# Side-chain replacements in a minibinder against a TfoX domain protein

The target was a bacterial TfoX N-terminal domain-containing protein.

Target sequence: MTVTATYRAFVLEHLTRALPDIRARDMFGGVGIYCGTTFFALIGNDVLYFKVDERTRHHYEAKGMGPFRPFGEGGEVMQYYEVPAEVIEEQDALRLWADDAVAVGRRAKQRKVKRAS

Starting binder sequence: HLTPEEKKLEKLQIRMFVEAFREVKELLKKEPGKAGDVLREHVKELKKVNATLDMLKELAFAVIIAMAREGFGEGEWEAGMEVIKNIIAE

Predicted structure:
Amino acid sequence: MTVTATYRAFVLEHLTRALPDIRARDMFGGVGIYCGTTFFALIGNDVLYFKVDERTRHHYEAKGMGPFRPFGEGGEVMQYYEVPAEVIEEQDALRLWADDAVAVGRRAKQRKVKRAS
Amino acid sequence: HLTPEEKKLEKLQIRMFVEAFREVKELLKKEPGKAGDVLREHVKELKKVNATLDMLKELAFAVIIAMAREGFGEGEWEAGMEVIKNIIAE
């Protein structure tokens, strides 16, 4: 798994314009993306994926987008779905879709804090 | 084109990756102190079935994403990255 420097820079430039406090971390050939402390996105093989849940997944499926599969077609499906190119390239759409993904991440984090206490 | 034998090996490898990821993900939720040793044992078994470094890096990427979901702090995340890096290098 690799992510080109050009694609990494393109994605981060667009996300930084759309949301405050965007941070990226390199992770074993992929890229993980945070808004503040909330992990909400990843890049693998020059494809951007946003975190989804039961409330938001249908927006991606309606665009024909599929999930991140780290082990191929027979492997595990993770709840991160490909962001359509037309969404990445339009700032108002990107902000709305990214806000939804950050909200998914925040809800998941809040549930874990309650359990761990 | 894969031979029937190569398809069987690939199918076994995928099943073993999925099992490893699911077990480690569950441990990260419930018993995070055990996750590293359990991952290490799975990586040993995957190497016995010819898992490549690139395959192991995909497992590592999935595991670190699961750690980020569990809300580990920055220091814990960095320690986890190093542990995982060492496990796949062994």
């Amino acid at each position: 798994m690799t992510v080109t420097a050009t694609y990494r820079a393109f994605v981060l430039e667009h996300l930084t314009r759309a949301l405050p406090d965007i941070r990226a971390r390199d992770m074993f050939g992929g890229v993980g993306i945070y808004c503040g402390t909330t992990f909400f996105a990843l890049i693998g093989n020059d494809v951007l994926y946003f975190k989804v849940d039961e409330r938001t997944r249908h927006h991606y499926e309606a665009k024909g987008m599929g999930p991140f599969r780290p082990f191929g077609e027979g492997g595990e499906v993770m709840q991160y779905y490909e962001v359509p190119a037309e969404v990445i390239e339009e700032q108002d759409a990107l902000r709305l879709w990214a806000d939804d993904a950050v909200a998914v991440g925040r809800r998941a984090k809040q549930r874990k804090v309650k359990r761990a206490s | 084109h894969l031979t029937p034998e190569e398809k069987k090996l690939e199918k076994l490898q995928i099943r073993m990756f999925v099992e490893a990821f699911r077990e480690v993900k569950e441990l990260l939720k419930k018993e995070p102190g055990k996750a590293g040793d359990v991952l290490r044992e799975h990586v040993k078994e995957l190497k016995k079935v010819n898992a490549t470094l690139d395959m192991l890096k995909e497992l590592a990427f999935a595991v670190i994403i699961a750690m980020a979901r569990e809300g580990f702090g920055e220091g814990e995340w960095e320690a986890g990255m190093e542990v995982i890096k060492n496990i796949i290098a062994e």

All structures and binding outcomes described here were predicted by computation, and none was measured in an experiment.

## Round 1: F17L

With F17L, in the binder's first helix, the modelled interaction became much stronger. Both phenylalanine and leucine lay against target F71. After the replacement, binder V18 and E58 also reached that ring, while binder I14 drew away from target G74. The smaller leucine may have let F71 settle more closely among its neighbours while keeping a hydrophobic partner. This variant became the parent sequence.

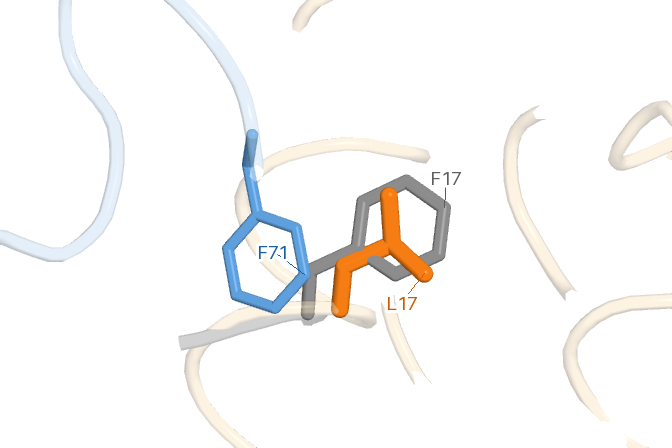
F17L beside target F71, with the old side chain in gray, the new one in orange and the target in blue. Dashes in these pictures mark polar contacts in a single prediction; the discussion ignores those that don't recur across predictions.

## Round 2: E70Q

E70Q, in the third helix, left predicted binding about the same. The glutamate had rested against target K112, forming a salt bridge and a backbone hydrogen bond, whereas the neutral glutamine only grazed it. That charge pair apparently contributed little, as is common where water competes for charged groups. The parent sequence kept E70.

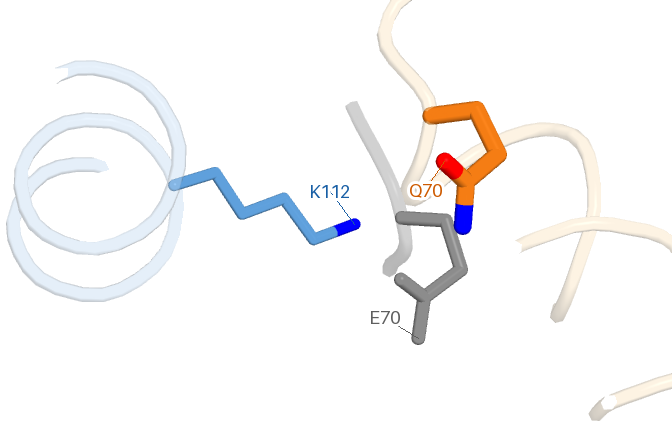
E70Q next to target K112.

## Round 3: F21L+I88L

The F21L+I88L variant was predicted to bind far worse and was dropped. In the first helix, L21 still met target F71 and E76, and in the fourth, L88 still met target F28. However, binder R22 lost its salt bridge to target E76. Leucine may have supported that target loop less well than a broad aromatic ring, but neither replacement was tested alone.

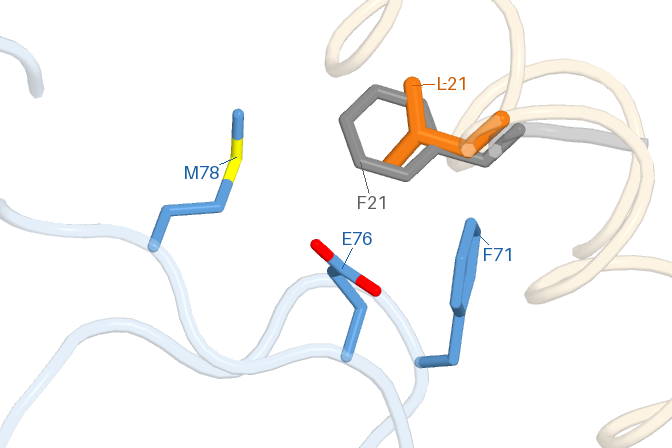
F21L with target F71, E76 and M78.

## Round 4: L17G+I84K

L17G+I84K made the design far less likely to bind, by the model, and was not retained. Glycine removed most of the contact between binder position 17 and target F71. In the fourth helix, K84 still lay against target F28, but binder M81 no longer did. Binder E58 also shifted from target F71 to M1 and P70. Stripping cover from one aromatic ring and placing a charge near another could both have been costly, though their effects could not be separated.

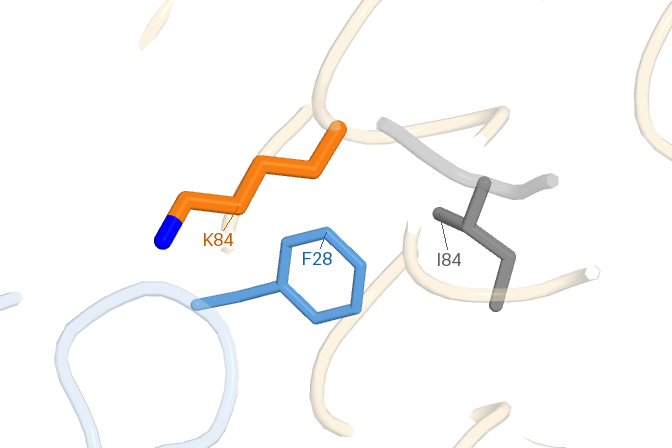
I84K beside target F28, with the old binder superimposed on the new pose.

## Round 5: K85G

The modelled interaction was essentially unchanged by K85G. This fourth-helix position only skimmed target F28 with either residue, so the lysine seemed to offer little that could be lost. Binder E70 gave up its backbone hydrogen bond to target K112 without evident cost. The parent sequence stayed as it was.

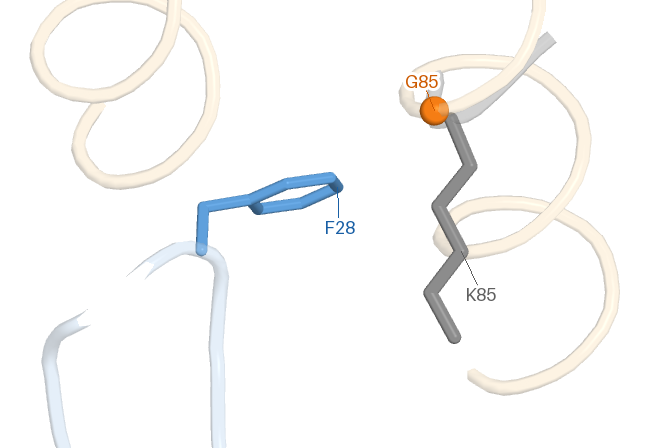
K85G near target F28.

## Round 6: A62M

A62M, in the third helix, weakened the modelled interaction. Alanine had fitted against target P70 and F71, and methionine kept both contacts while extending to target E76. Although some neighbours gained contacts too, binder F21 lost target F71, and binder E78 lost its salt bridge to target R25. The longer side chain probably crowded a space better suited to a methyl group, and A62 was retained.

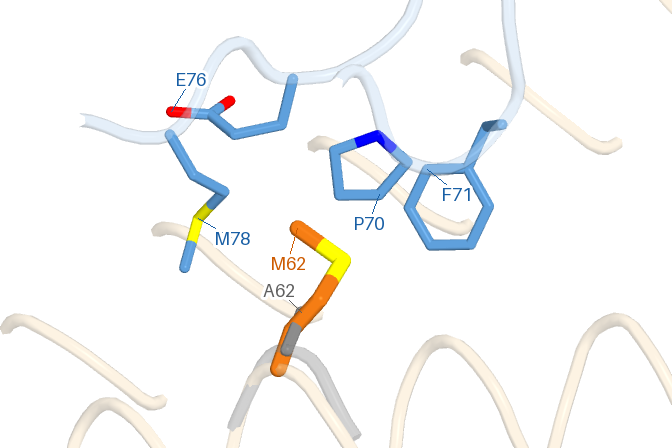
A62M among target P70, F71, E76 and M78.

## Round 7: R69D

The design carrying R69D was predicted to bind better. Arginine at this third-helix position had held a positive charge close to target K51, itself positive. Aspartate instead formed a salt bridge with K51 and lay against target Y80, to which it made a hydrogen bond. Binder F21 also gained contact with target M78. Turning repulsion into attraction was the likeliest explanation, and R69D joined F17L in the parent sequence.

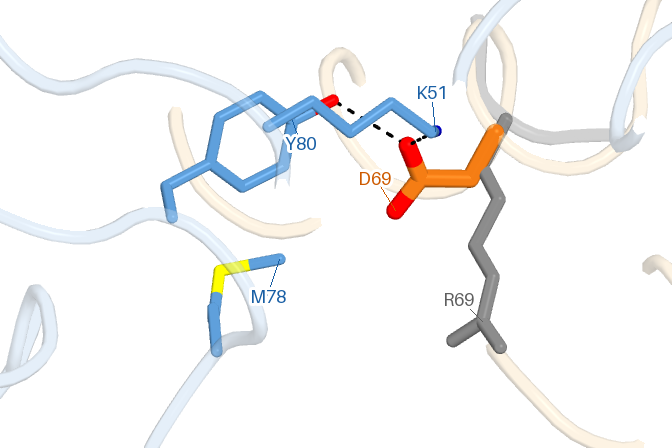
R69D with target K51, M78 and Y80.

## Round 8: A68E

By the model, A68E left the design about as likely to bind as before. The glutamate preserved this third-helix position's contact with target F39 and added a hydrogen bond to target Y34. Meanwhile, binder E74 and E78 lost salt bridges to target R23 and R25, respectively. Gains and losses may have cancelled, and the replacement was not carried forward.

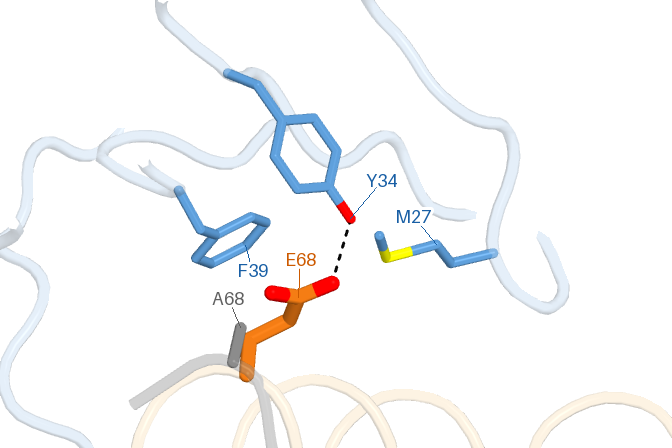
A68E alongside target M27, Y34 and F39.

## Round 9: E70W

Predicted binding held steady with E70W. In the current parent sequence, E70 made only glancing contact with target K112. Tryptophan leaned against that lysine, and binder D69 gained a backbone hydrogen bond to it. As with glutamine earlier, the amount of contact with K112 seemed to matter little, and E70 stayed.

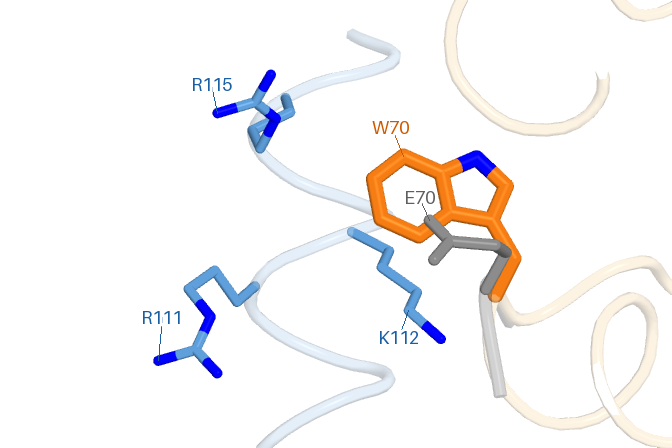
E70W facing target R111, K112 and R115.

## Round 10: D69L+E70D

The modelled interaction got weaker with D69L+E70D, and the pair was set aside. Binder L69 touched target K51 but could supply neither the salt bridge to it nor the hydrogen bond to target Y80. Binder D70 gained closer contact and a backbone hydrogen bond with target K112. Since position 70 had tolerated glutamine and tryptophan, the lost polar interactions at 69 were the more plausible cause, although this round did not isolate them.

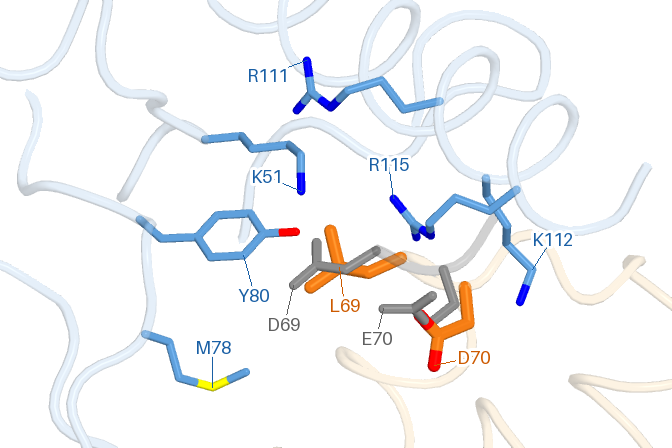
D69L+E70D with target K51, M78, Y80, R111, K112 and R115.

## Round 11: I14S+E70P

I14S+E70P gave a design that was less likely to bind, by the model. Binder I14, in the first helix, had brushed target F71, E73, G74 and G75. Serine made no lasting contact, and nearby binder V18 lost target G75 and E76. Binder P70 did meet target K112, but proline lacks the backbone amide hydrogen used in helical bonding and may have strained the third helix. Either replacement could have been responsible, and neither was kept.

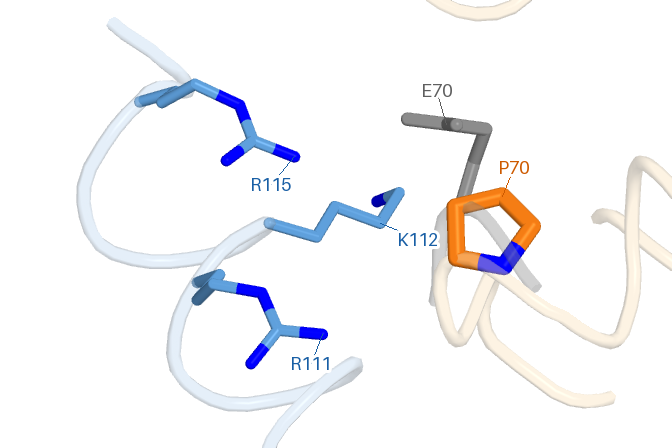
Binder replacement E70P near target R111, K112 and R115.

## Round 12: E74W

E74W, in the fourth helix, made no appreciable difference to predicted binding. Glutamate had formed salt bridges with target R23 and R25. Tryptophan spread across both arginines and target Y34 and T37, while binder W77 gained a hydrogen bond to Y34. Aromatic rings can sit favorably against arginine, so the broader contact may have compensated for the lost charge pairing. The parent sequence was unchanged.

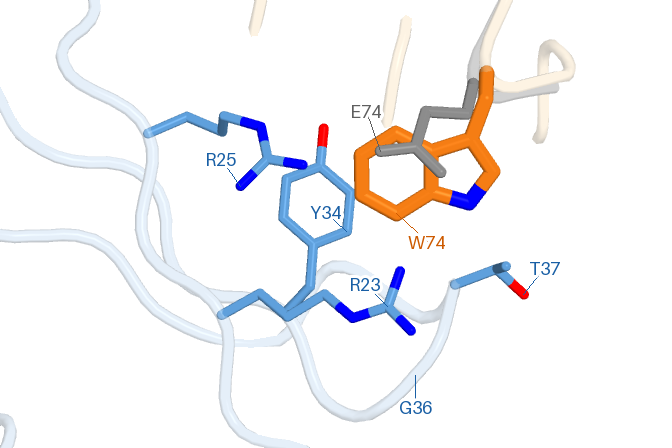
E74W with target R23, R25, Y34, G36 and T37.

## Round 13: D69E

The D69E variant was predicted to bind about as well as the parent sequence. Glutamate reproduced the salt bridge to target K51 and the hydrogen bond to target Y80, adding a backbone hydrogen bond to target K112. Binder E74 and E78 each lost a salt bridge elsewhere. The result suggested that the carboxylate at position 69 mattered more than side-chain length. D69 remained in place.

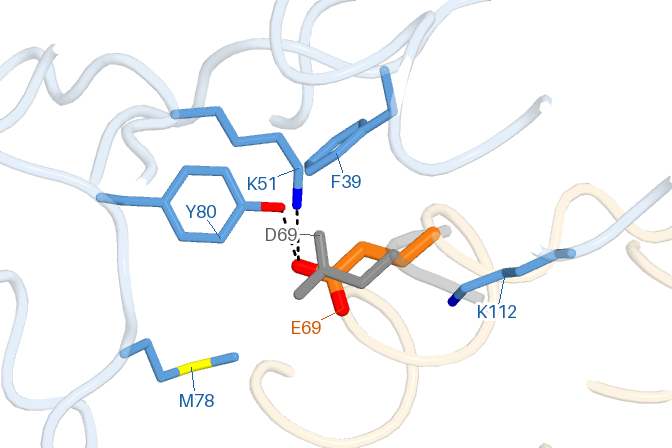
D69E among target F39, K51, M78, Y80 and K112.

## Round 14: E58W

With E58W, in the third helix, the modelled interaction stayed at a similar strength. Glutamate had touched target F71, whereas tryptophan covered target M1, N45, F68 and P70. Binder D54 gained a hydrogen bond to the backbone of target M1, but binder A62 and V18 lost contact with target F71 and E76, respectively. The large ring seemed to redistribute contact without improving the overall fit, and it was not adopted.

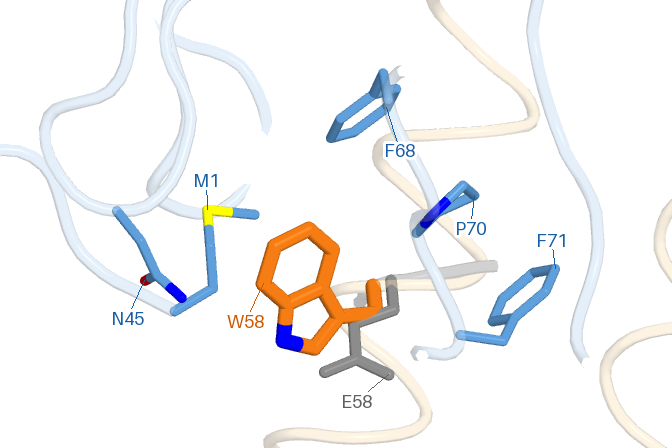
E58W beside target M1, N45, F68, P70 and F71.

## Round 15: I14V

I14V had little effect on predicted binding. Valine, one carbon smaller, remained in light contact with target F71, G74 and G75 but no longer reached E73. This was consistent with a position at the rim of the interface that could tolerate modest trimming. The parent sequence kept I14.

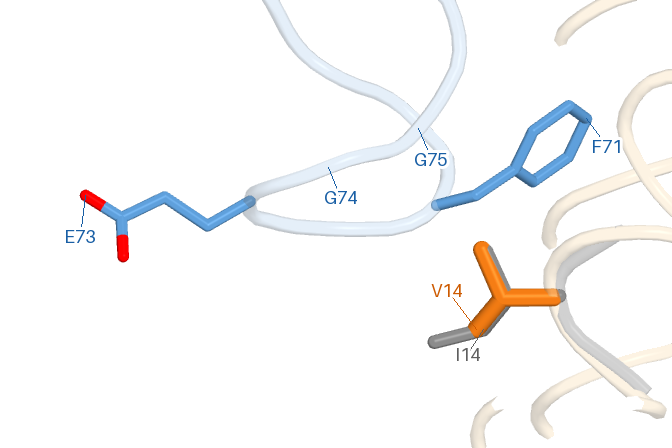
I14V near target F71, E73, G74 and G75.

## Round 16: E58N+W77V

E58N+W77V strengthened the modelled interaction. Where binder E58 had rested against target F71, asparagine hydrogen-bonded to the backbones of target M1 and P70. Its amide can donate hydrogen bonds as well as accept them, which suits exposed backbone. In the fourth helix, W77 had lain against target R25 and M27, while valine only grazed target M27 and Y34.

Binder D54 also gained a hydrogen bond to the backbone of target M1, and binder F61 and I65 reached target V31 and F68, respectively. The new hydrogen bonds may have helped, as may closer seating once the tryptophan was gone, but neither replacement could be credited alone. Both entered the parent sequence.

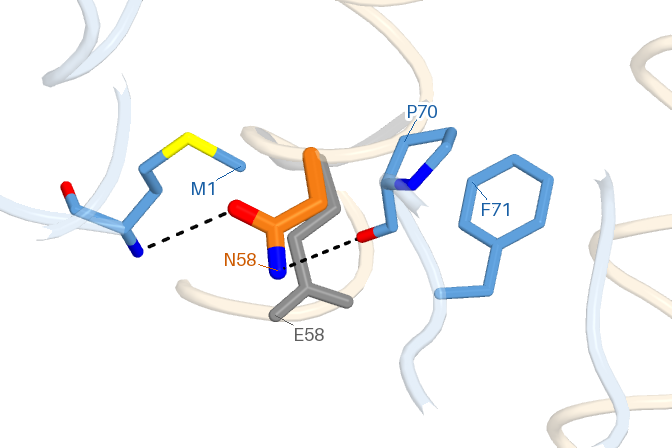
E58N with target M1, P70 and F71.

## Round 17: E70R

After E70R, the design was about equally likely to bind, by the model. In the new parent sequence, E70 again formed a salt bridge with target K112. Arginine kept the contact but brought like charges together. Unlike position 69, this site seemed indifferent to charge, perhaps because water screened the flexible side chains. The replacement was not kept.

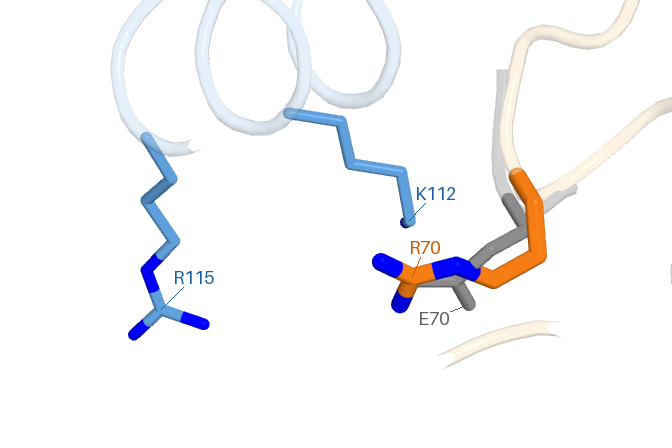
E70R facing target K112 and R115.

## Round 18: N58S

Predicted binding was much the same with N58S. Serine kept the hydrogen bond to the backbone of target P70, lost the one to target M1 and touched target F71, which binder A62 no longer did. A small polar residue able to reach P70 appeared sufficient in this setting. N58 stayed in the parent sequence.

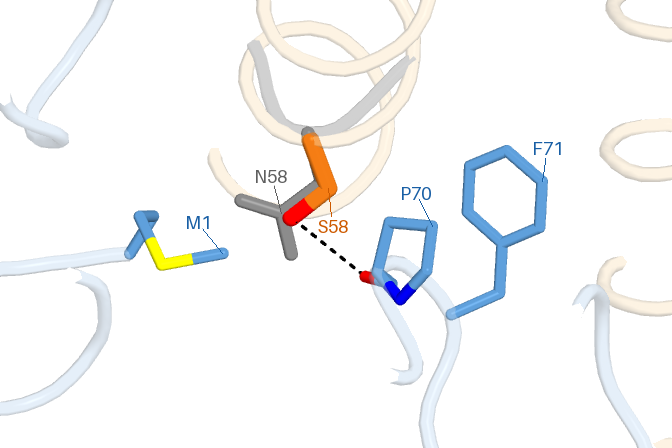
N58S beside target M1, P70 and F71.

## Round 19: I64V+A68G

I64V+A68G, both in the third helix, left the modelled interaction roughly where it was. Valine maintained isoleucine's contacts with target M27 and F28, while glycine gave up most of alanine's contact with target F39. Each side chain lost only one carbon, which this part of the interface apparently tolerated. Neither replacement was carried forward.

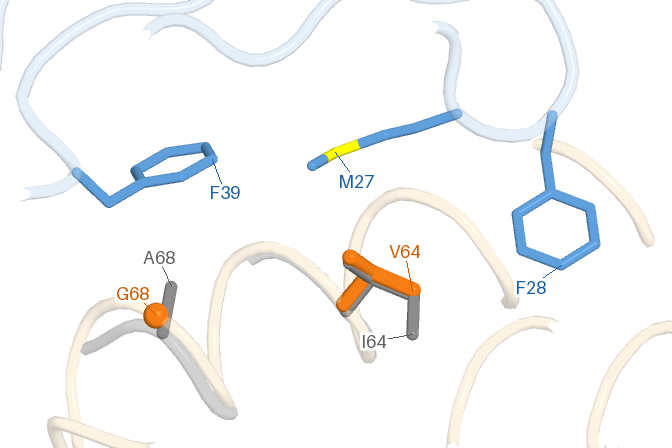
I64V+A68G with target M27, F28 and F39.

## The resulting design and the target's preferences

The best design overall carried F17L+E58N+R69D+W77V and was predicted to bind far better than the starting sequence.

Final binder sequence: HLTPEEKKLEKLQIRMLVEAFREVKELLKKEPGKAGDVLREHVKELKKVNATLDMLKNLAFAVIIAMADEGFGEGEVEAGMEVIKNIIAE

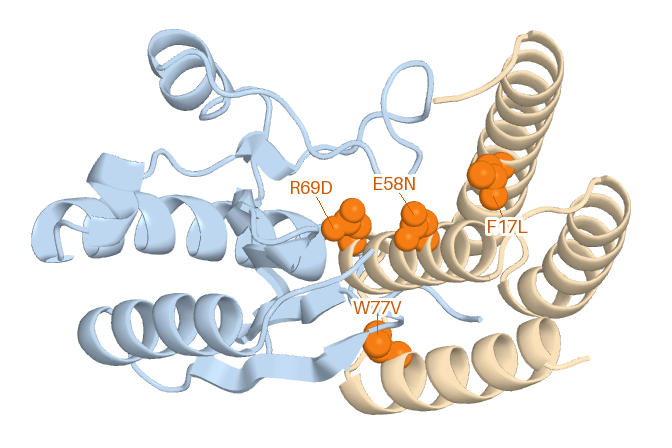
The whole final complex, with the target in pale blue, the binder in pale orange and the side chains that differ from the start as orange spheres.

The predictions favored a hydrophobic core built around the binder's third helix. Binder F61 contacted target M27, V31, L42 and F68, and binder I65 contacted target F39, M78 and Y80, among others, although neither position was varied. On one flank, binder L17, V18, F21, L59 and A62 surrounded target F71. Here the model preferred leucine to phenylalanine at 17 and alanine to methionine at 62. On the other flank, binder A60, I64, M81, I84 and I88 gave target F28 a nonpolar surface.

Among polar positions, the clearest preference was for aspartate or glutamate at binder 69, facing target K51 and Y80. The predictions also favored asparagine or serine at binder 58, bonded to the target backbone, in combination with valine at 77. Large aromatic residues at binder 58, 70 or 74 added contact without a predicted benefit.

The model argued against a positive charge at binder 69 and extra bulk at 62. It also disfavored F21L+I88L, L17G+I84K, D69L+E70D and I14S+E70P. Because those were tested as pairs, their lessons are more tentative: preserve the hydrophobic cover around target F71 and F28, keep an acid opposite target K51, and avoid proline in the binder's third helix.